# Mutating a minibinder against a bacterial rhodanese domain-containing protein

The starting design was a 92-residue minibinder that sat against a bacterial rhodanese domain-containing protein, making contact through two strands, a helix and nearby loops.

Target sequence: MVARKTIDELLAQARAGLVRVGPHEARDAIRGGALLIDIRSESQRAADGIVPDAIWFARNVLEWRCDPSCEARDDRVGGLERRLIVMCDAGYQSSLGAATLQQLGFASATDLVGGFQAWRAAGLQVAALVETSETR

Starting binder: SYEQVEVEAKGKTYVVRVYKEEKDTYRGEVYDEDAEELLTSLTIIAPPGVDIVEVLSAKGEDAKYAALFVQLFDEDGNVYEGNLEDVLEKVL

Co-folded model of the target and the binder:
């Protein structure tokens, strides 16, 4: 049998390598060139709104959108030196995502403490998710 | 309604009243030991399904793991590292 770890152990392991940021530090980092990546579901974004300066890669595709070797990579990610800040809803799954991005070579990757909930609670800018096409 | 947790910090006992808000977010009102004076407030974000009182009450060897379950912010939205006791040492 493969030795198992609990989710608590995985979270602790992920966070040991992260220099996590709170909402105000994240905002300042974005202004300095860091990339905020919203990994929330489409329904969460539709229900609660978005951070206007963030890009969106749902959690299930995050690694493929970031990995430099992947055909699906999004050019907005930039090089391995780019500071990537992963944002989920409450600041738990994003720690796992950020640790994986460090394994892909983004040495400065981290996540947002408290996620979107903390960002909104801190009074930082949020916008409604806006459809870009009248027809579907 | 609220749940209540007693916390020792800086050699004193404090009473924290924990109010559930939306989703997995709570507001923690921090009082003196007699629960007569509101000293500060915290925003508390936890994973779904945790017993928030049990996590916030963690002491001794369990306290280090409690910090993995709660994310604590002061009234201005600044994040603090550590469990509830560690945060109160910094904000009080």

All structures and outcomes here were computed, and none rests on a binding measurement.

The binder's Ile45 and Gln71, on strands 4 and 5, lay against the target's surface around Ala90, Tyr92 and Gly114, with binder Phe73 alongside. From helix 2, Leu68 and Phe69 reached the target helix carrying Asp8, Ala12 and Arg15. Each design below carried two binder mutations and was compared with the reference, meaning the best design up to that point.

## Strands 4 and 5

In design 1, Gln71 to Leu with Phe73 to Asn seemed to hurt predicted binding badly. Gln71 had hydrogen-bonded to the target's Arg20 and Tyr92 and to the backbone of Ala90 and Gly114, while Phe73 had packed on Val113, Gly114 and Ala118. The variant could not be placed reliably. Leucine cannot make those side-chain hydrogen bonds and asparagine offers little nonpolar surface, so either could have been responsible.

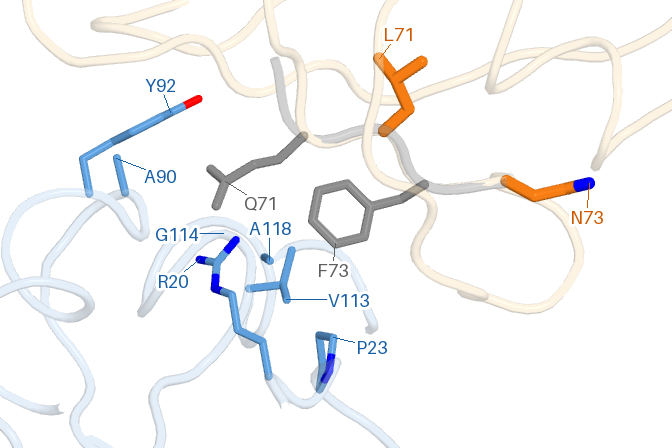
Gln71 to Leu and Phe73 to Asn overlaid on the earlier pose near target Arg20, Tyr92 and Val113, with old side chains gray, new ones orange and target residues blue. Throughout, dashed lines are the polar contacts of just the one model drawn; only those that persist from model to model count as bonds in the text.

Design 2, Lys23 to Leu with Gln71 to Val, appeared in the prediction to bind far less strongly than the reference. Lys23 had formed salt bridges from a loop to the target's Asp48 and Asp89. No dependable pose emerged, plausibly because the pair removed both that charge and the amide of Gln71.

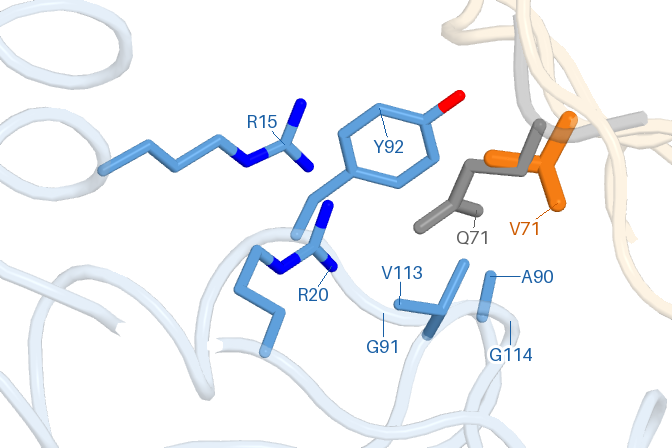
Gln71 to Val, with target Arg20, Ala90, Tyr92 and Gly114.

Following Ile45 to Arg and Phe73 to Ile in design 3, the target was expected to be bound far worse. Ile45 had rested on the target's Ala90, Gly114, Gln117 and Ala118, with a backbone hydrogen bond to Tyr92. The new arrangement was uncertain, though a long, charged arginine seemed a poor match for that compact, mostly nonpolar patch. The starting design remained the reference.

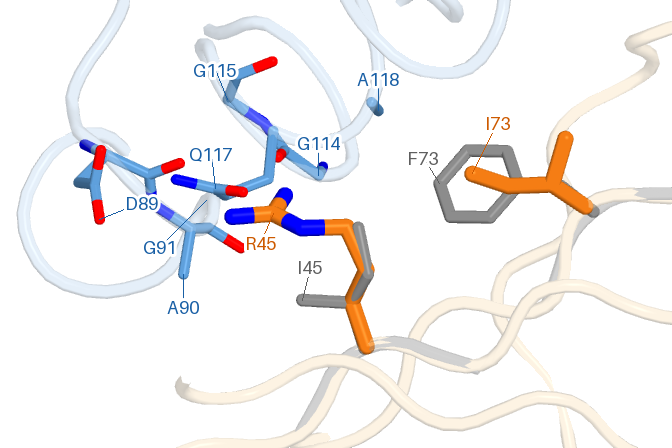
Ile45 to Arg and Phe73 to Ile overlaid on the earlier pose, by target Ala90, Gly114 and Ala118.

## The loops and their neighbors

For design 4, Ala67 to Asp with Gly77 to Met, predicted affinity rose sharply. Gly77, in a loop, had only grazed the target's Pro23, His24 and Ala122, whereas methionine packed on Ala118, Ala121 and Ala122. Alanines leave room on a helix face, which a flexible hydrophobic side chain can cover. On helix 2, Ala67 had made no steady contact and Asp67 only brushed the target's Arg15, while binder Phe73 lost its packing on Gly114. The methionine offered the clearer explanation, but neither mutation was tested alone. Both were carried forward in the new reference.

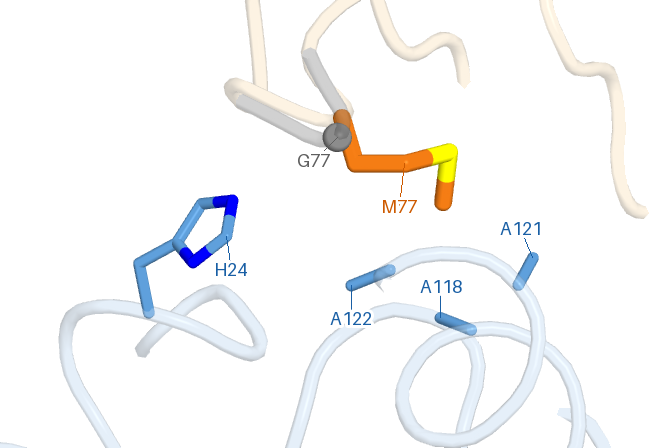
Gly77 to Met, with target His24, Ala118, Ala121 and Ala122.

Design 5 modified the binder through Pro47 to Trp and Tyr65 to Phe, and its computed affinity fell steeply. Pro47 had packed from a loop on the target's Tyr92, and Tyr65 from helix 2 on Ala12. With no trustworthy pose, I could only guess that tryptophan crowded the loop or that the tyrosine hydroxyl was missed.

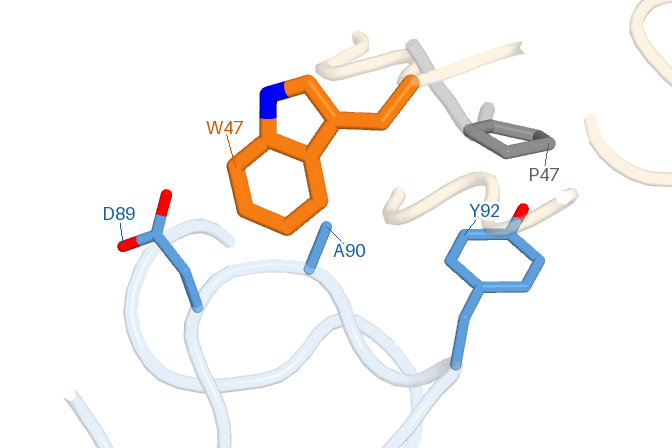
Pro47 to Trp overlaid on the earlier pose, beside target Asp89, Ala90 and Tyr92.

Design 6, Ile45 to Gln with Met77 to Gly, probably bound far worse, going by the prediction. It put a polar group on the target's Ala90 and Gly114 patch and removed the side chain covering Ala121 and Ala122. The binder found no convincing placement, consistent with lost hydrophobic packing at either site.

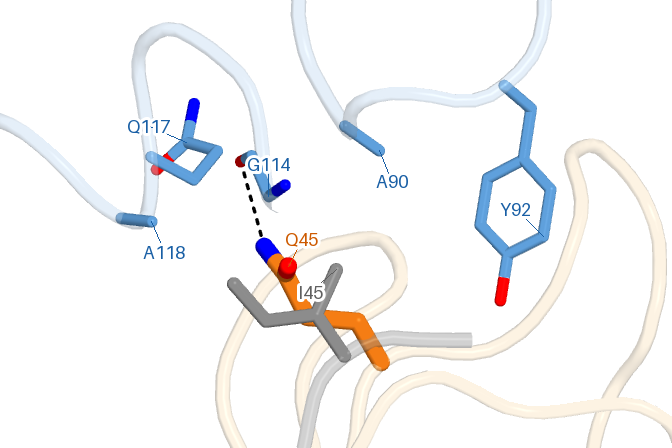
Ile45 to Gln, with target Ala90, Gly114, Gln117 and Ala118.

In design 7, Pro47 to Gly with Met77 to Leu seemed very damaging to modelled binding, and the pose was unresolved. Glycine gave up the ring that had met the target's Tyr92 and may have loosened the loop. Leucine, though hydrophobic, is shorter than methionine and branched, so it might have fitted the target's alanines less well.

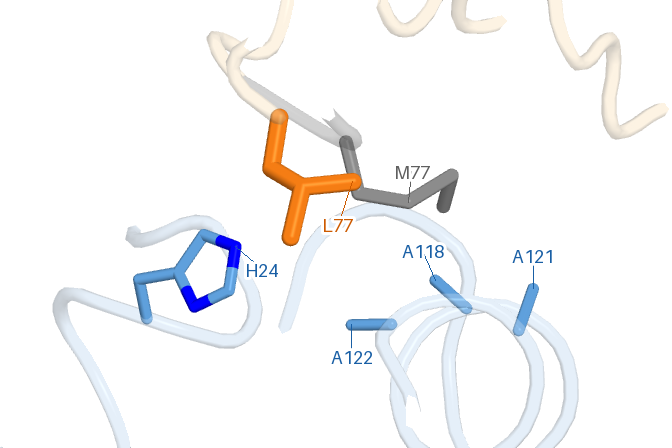
Met77 to Leu overlaid on the earlier pose, against target Ala118, Ala121 and Ala122.

## Helix 2 and the adjoining strand

Design 8, Leu68 to Trp with Asn78 to Thr, was predicted to bind about as strongly as the reference. Leu68 had packed on the target's Ala12 and Arg15, with a backbone hydrogen bond to Arg15, and tryptophan kept only the Ala12 contact. Thr78 lost the light touch of Asn78 on target His24. Meanwhile, binder Asp24 and Thr25 gained backbone hydrogen bonds to the target's Gln117, perhaps offsetting the losses. Design 4 stayed the reference.

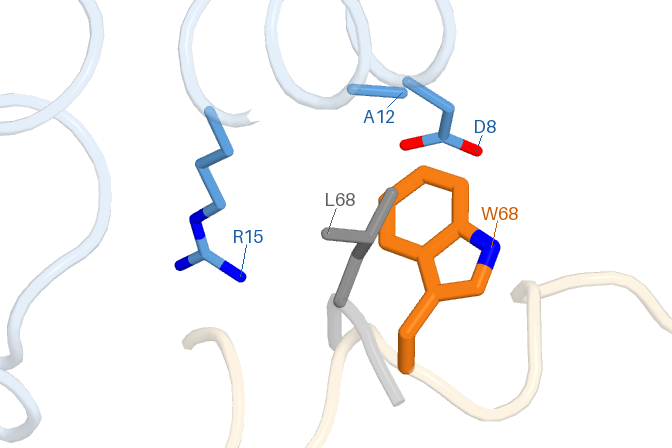
Leu68 to Trp, with target Asp8, Ala12 and Arg15.

After Phe69 to Tyr and Val70 to Ser in design 9, the target was expected to be bound far better. Phe69 had packed on the target's Asp8 and made a backbone hydrogen bond to Tyr92. Tyr69 lacked that bond, but hydrogen-bonded to Asp8 and packed on Asp8, Leu11 and Tyr92. Tyrosine suits such a mixed site, offering a ring to the nonpolar groups and a hydroxyl to the carboxylate. Position 70 only skimmed Tyr92 before and after, so the contacts pointed to the tyrosine without isolating it. Both mutations were kept, and this became the reference.

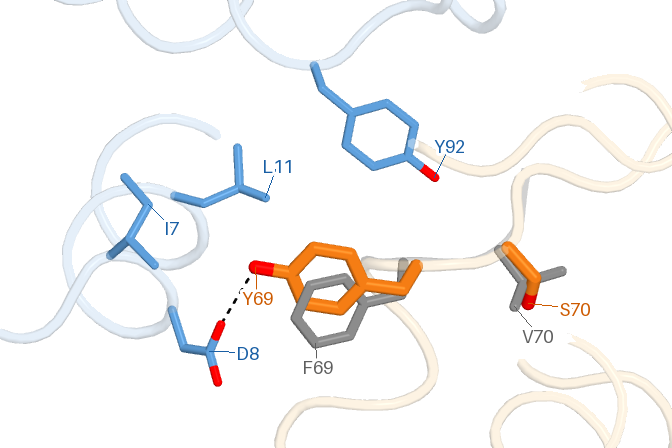
Phe69 to Tyr and Val70 to Ser, with target Ile7, Asp8, Leu11 and Tyr92.

For design 10, Thr25 to Ala with Phe73 to Leu, modelled affinity dropped a long way. Ala25, on strand 3, lost a faint contact with the target's Gln117. Leu73 packed on target Pro23 instead of Val113 and Ala118, while binder Tyr65 came off Ala12 and binder Val79 off Gly22. These scattered losses suggested that the phenylalanine ring had helped seat the whole binder.

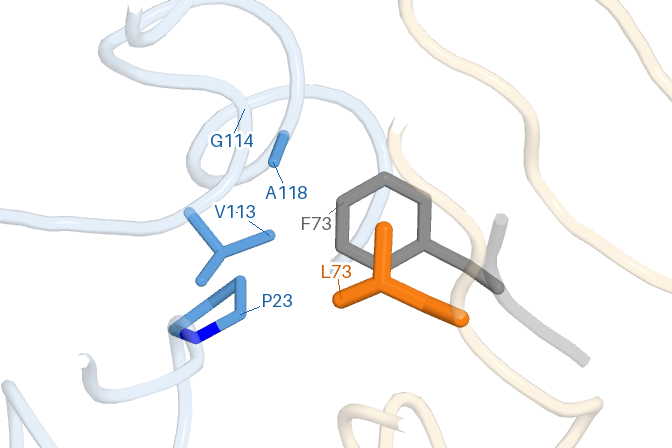
Phe73 to Leu, with target Pro23, Val113 and Ala118.

Design 11 altered the binder through Glu22 to Lys and Phe73 to Thr, and predicted affinity fell heavily, with no reliable pose. Glu22, on strand 2, had been just within reach of the target's Gln117 and Arg120, so a lysine there might have been repelled by the arginine. Threonine was probably too small to span the target's Val113 and Ala118.

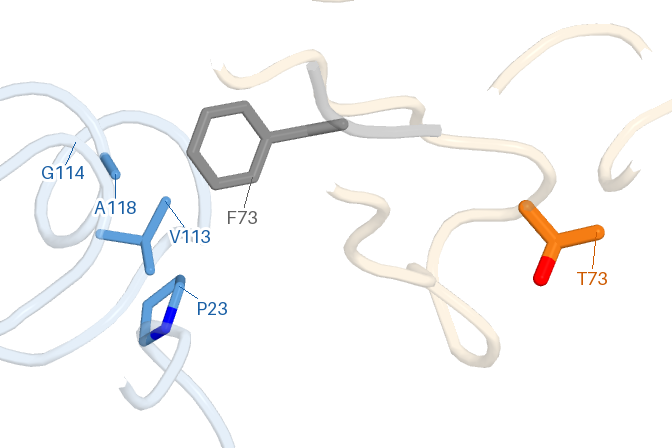
Phe73 to Thr overlaid on the earlier pose, near target Pro23, Val113 and Ala118.

Design 12, Pro47 to Ile with Tyr69 to Met, likely bound far worse according to the computation. Both original residues had packed on the target's Tyr92, and methionine had no hydroxyl to offer Asp8. The placement was uncertain, so the cost could not be divided between them.

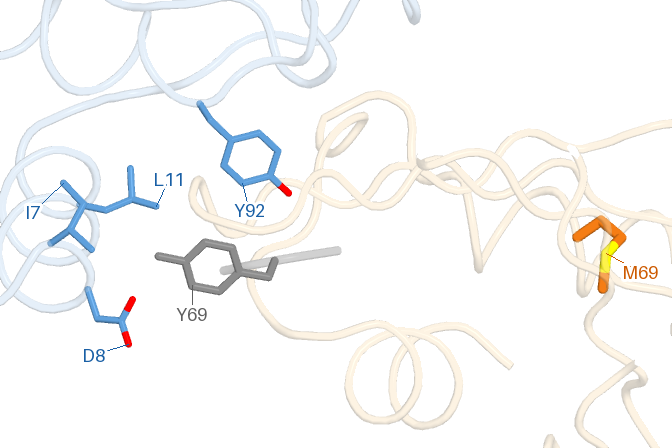
Tyr69 to Met overlaid on the earlier pose, by target Asp8, Leu11 and Tyr92.

In design 13, Tyr69 to Leu with Phe73 to Leu seemed to hurt predicted binding greatly. Leu69 lost the target's Asp8 and Leu11 and hardly reached Tyr92. Leu73 kept Ala118 but traded Val113 for Pro23. Elsewhere, binder Tyr65 left the target's Asp8 and Ala12, and Ile45 left Gln117. New packing by binder Asp24, Pro48 and Met77, on target Ala90, Tyr92 and His24 respectively, did not make up for this. Hydrophobicity alone apparently could not replace the two rings.

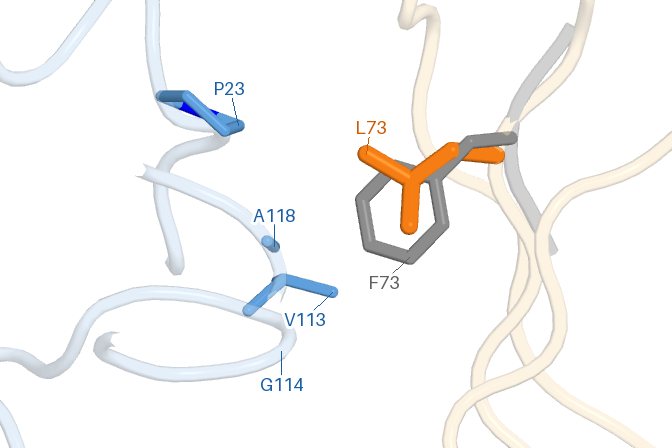
Phe73 to Leu, with target Pro23, Val113, Gly114 and Ala118.

Design 14, Ile45 to Leu with Tyr65 to Phe, appeared in the model to bind much less strongly than the reference. Leu45 kept the isoleucine's contacts except the one with target Ala118. Phe65 made no steady contact, where tyrosine had packed on the target's Asp8 and Ala12, and binder Leu68 lost its packing on Leu11 and Ala12 and its backbone bond to Arg15. Binder Pro48 and Phe73 gained packing on Tyr92 and Gly114 respectively, but two conservative mutations seemed enough to loosen helix 2.

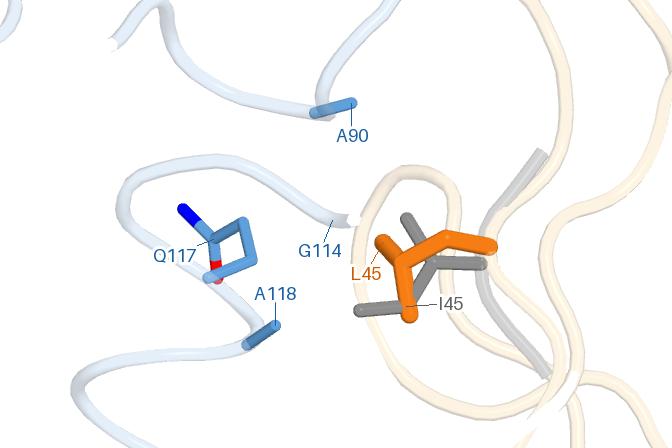
Ile45 to Leu, with target Ala90, Gly114, Gln117 and Ala118.

Following Lys23 to Ser and Leu68 to Asp in design 15, the target was expected to be bound worse. Ser23 gave up the salt bridge to the target's Asp48 and merely brushed Gln117. Asp68 gained a salt bridge and packing with Arg15 and kept Leu11, but lost Ala12 and a backbone hydrogen bond to Tyr92. Binder Tyr69 also stopped packing on Tyr92. The new charge pair evidently did not repay these losses.

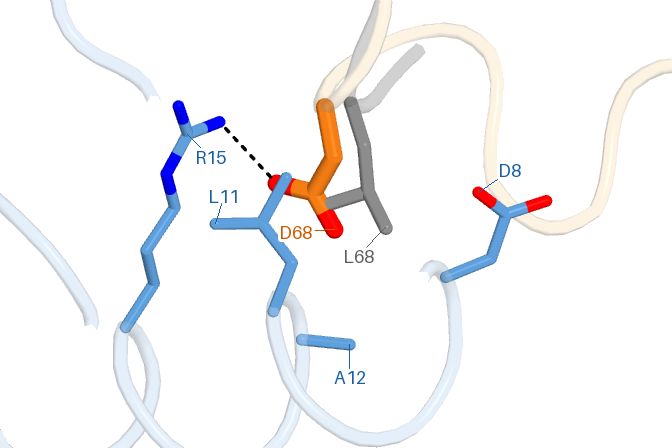
Leu68 to Asp, with target Leu11, Ala12 and Arg15.

For design 16, Thr25 to Tyr with Leu68 to Tyr, computed affinity fell a great deal. Tyr25 packed on the target's Ala121, and binder Asp24 no longer sat close to the like-charged target Asp89. However, Tyr68 packed on Ala12 and Arg15 without the leucine's Leu11 contact or backbone bonds, and binder Tyr69 lost Leu11 and Tyr92. Bulk at position 68 was not a sufficient explanation, since tryptophan had been tolerated in design 8, albeit beside Phe69.

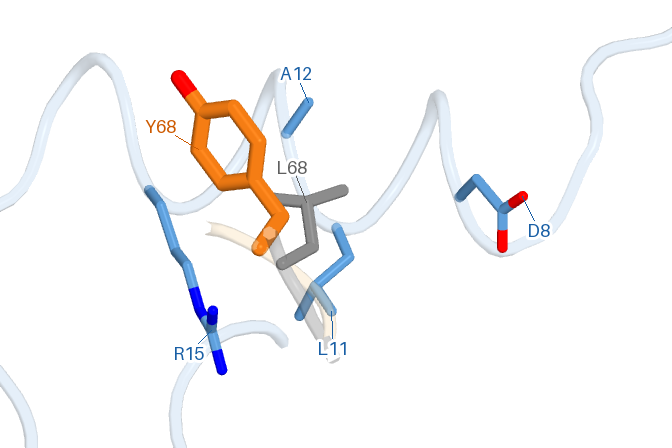
Leu68 to Tyr, with target Asp8, Leu11, Ala12 and Arg15.

## Strands 4 and 5 with the flanking loop

Design 17 changed the binder through Ile45 to Tyr and Asp76 to Ser, and predicted affinity dropped sharply. No credible pose was found. Tyrosine may have been too large for the space over the target's Ala90 and Gly114. Asp76 had made a backbone hydrogen bond to target His24, which serine could in principle have kept.

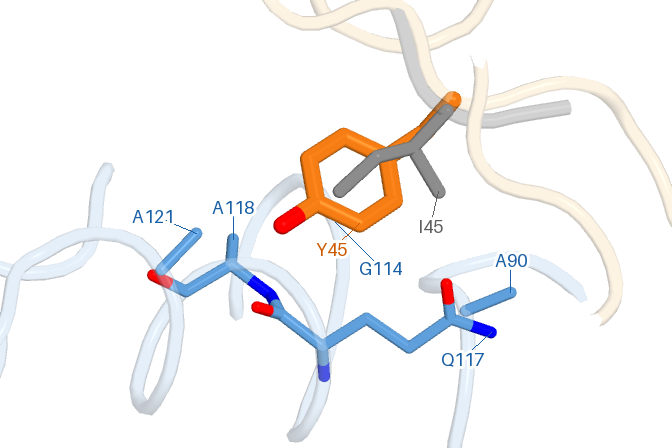
Ile45 to Tyr overlaid on the earlier pose, near target Ala90, Gly114 and Ala118.

Design 18, Asp76 to Leu with Val79 to Met, probably bound far worse, as modelled. Val79 had packed on the target's Gly22 and Val113, where a longer methionine might not have fitted, and losing the aspartate might have reshaped the loop facing His24. Without a settled pose, both ideas remained guesses.

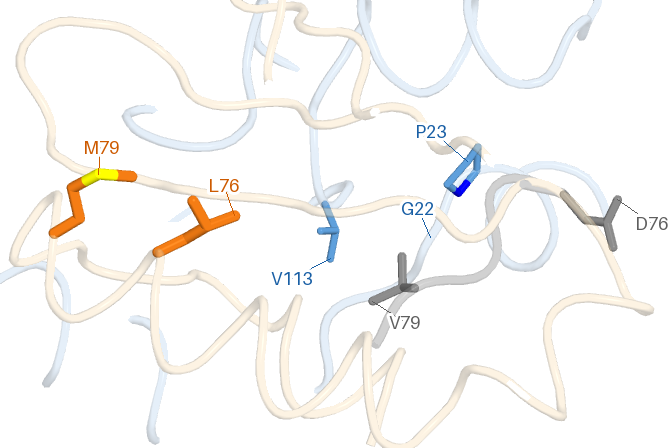
Val79 to Met and Asp76 to Leu overlaid on the earlier pose, by target Gly22, Pro23 and Val113.

In design 19, Glu22 to Met with Gln71 to Met seemed very harmful to predicted binding, and the placement was unreliable. Glu22 had made only marginal contact. Methionine is close to glutamine in size, but it could not replace the hydrogen bonds from Gln71 to the target's Arg20 and the backbone of Ala90 and Gly114, which made that loss the likelier cause.

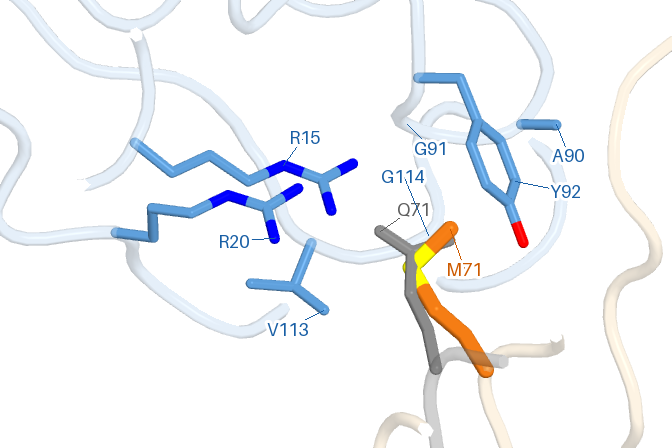
Gln71 to Met, with target Arg20, Ala90, Tyr92 and Gly114.

## What the target wanted from a binder

The best overall was design 9, carrying Ala67 to Asp, Phe69 to Tyr, Val70 to Ser and Gly77 to Met. It was predicted to bind far better than the start, with a confidently modelled interface.

Final binder: SYEQVEVEAKGKTYVVRVYKEEKDTYRGEVYDEDAEELLTSLTIIAPPGVDIVEVLSAKGEDAKYADLYSQLFDEDMNVYEGNLEDVLEKVL

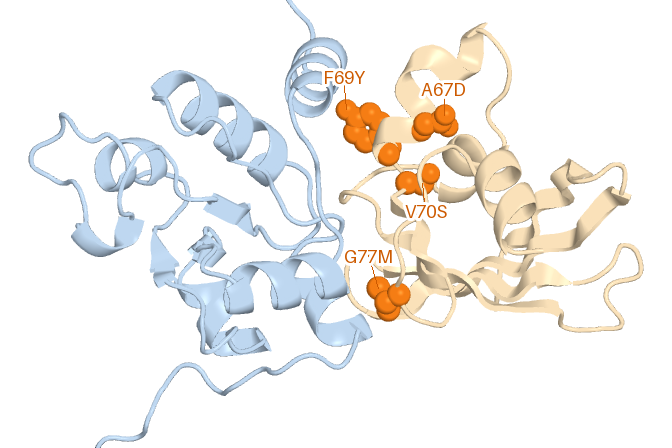
The final complex, with the target pale blue, the binder pale orange and side chains that differ from the start as orange spheres.

Because mutations came in pairs, the preferences at single positions were inferences. At the center, the predictions favored glutamine at binder position 71, bonding to the target's Arg20 and exposed backbone, flanked by a compact isoleucine at 45 over Ala90 and Gly114 and a phenylalanine at 73 on Val113 and Ala118. Proline at 47 packed on the target's Tyr92.

Toward the edges, they favored tyrosines at binder positions 65 and 69 facing the target's Asp8, with leucine at 68 on Leu11 and Ala12. Methionine at 77 covered the target's Ala118, Ala121 and Ala122, supported by binder Asp76 and Val79, while binder Lys23 paired with target Asp48.

The predictions argued against nonpolar replacements for the binder's Gln71, polar or bulky residues at 45, nonaromatic ones at 69 and 73, and swapping out Pro47. Even conservative mutations accompanied large predicted losses, and a new contact was a poor trade when helix 2 lost its hold on the target.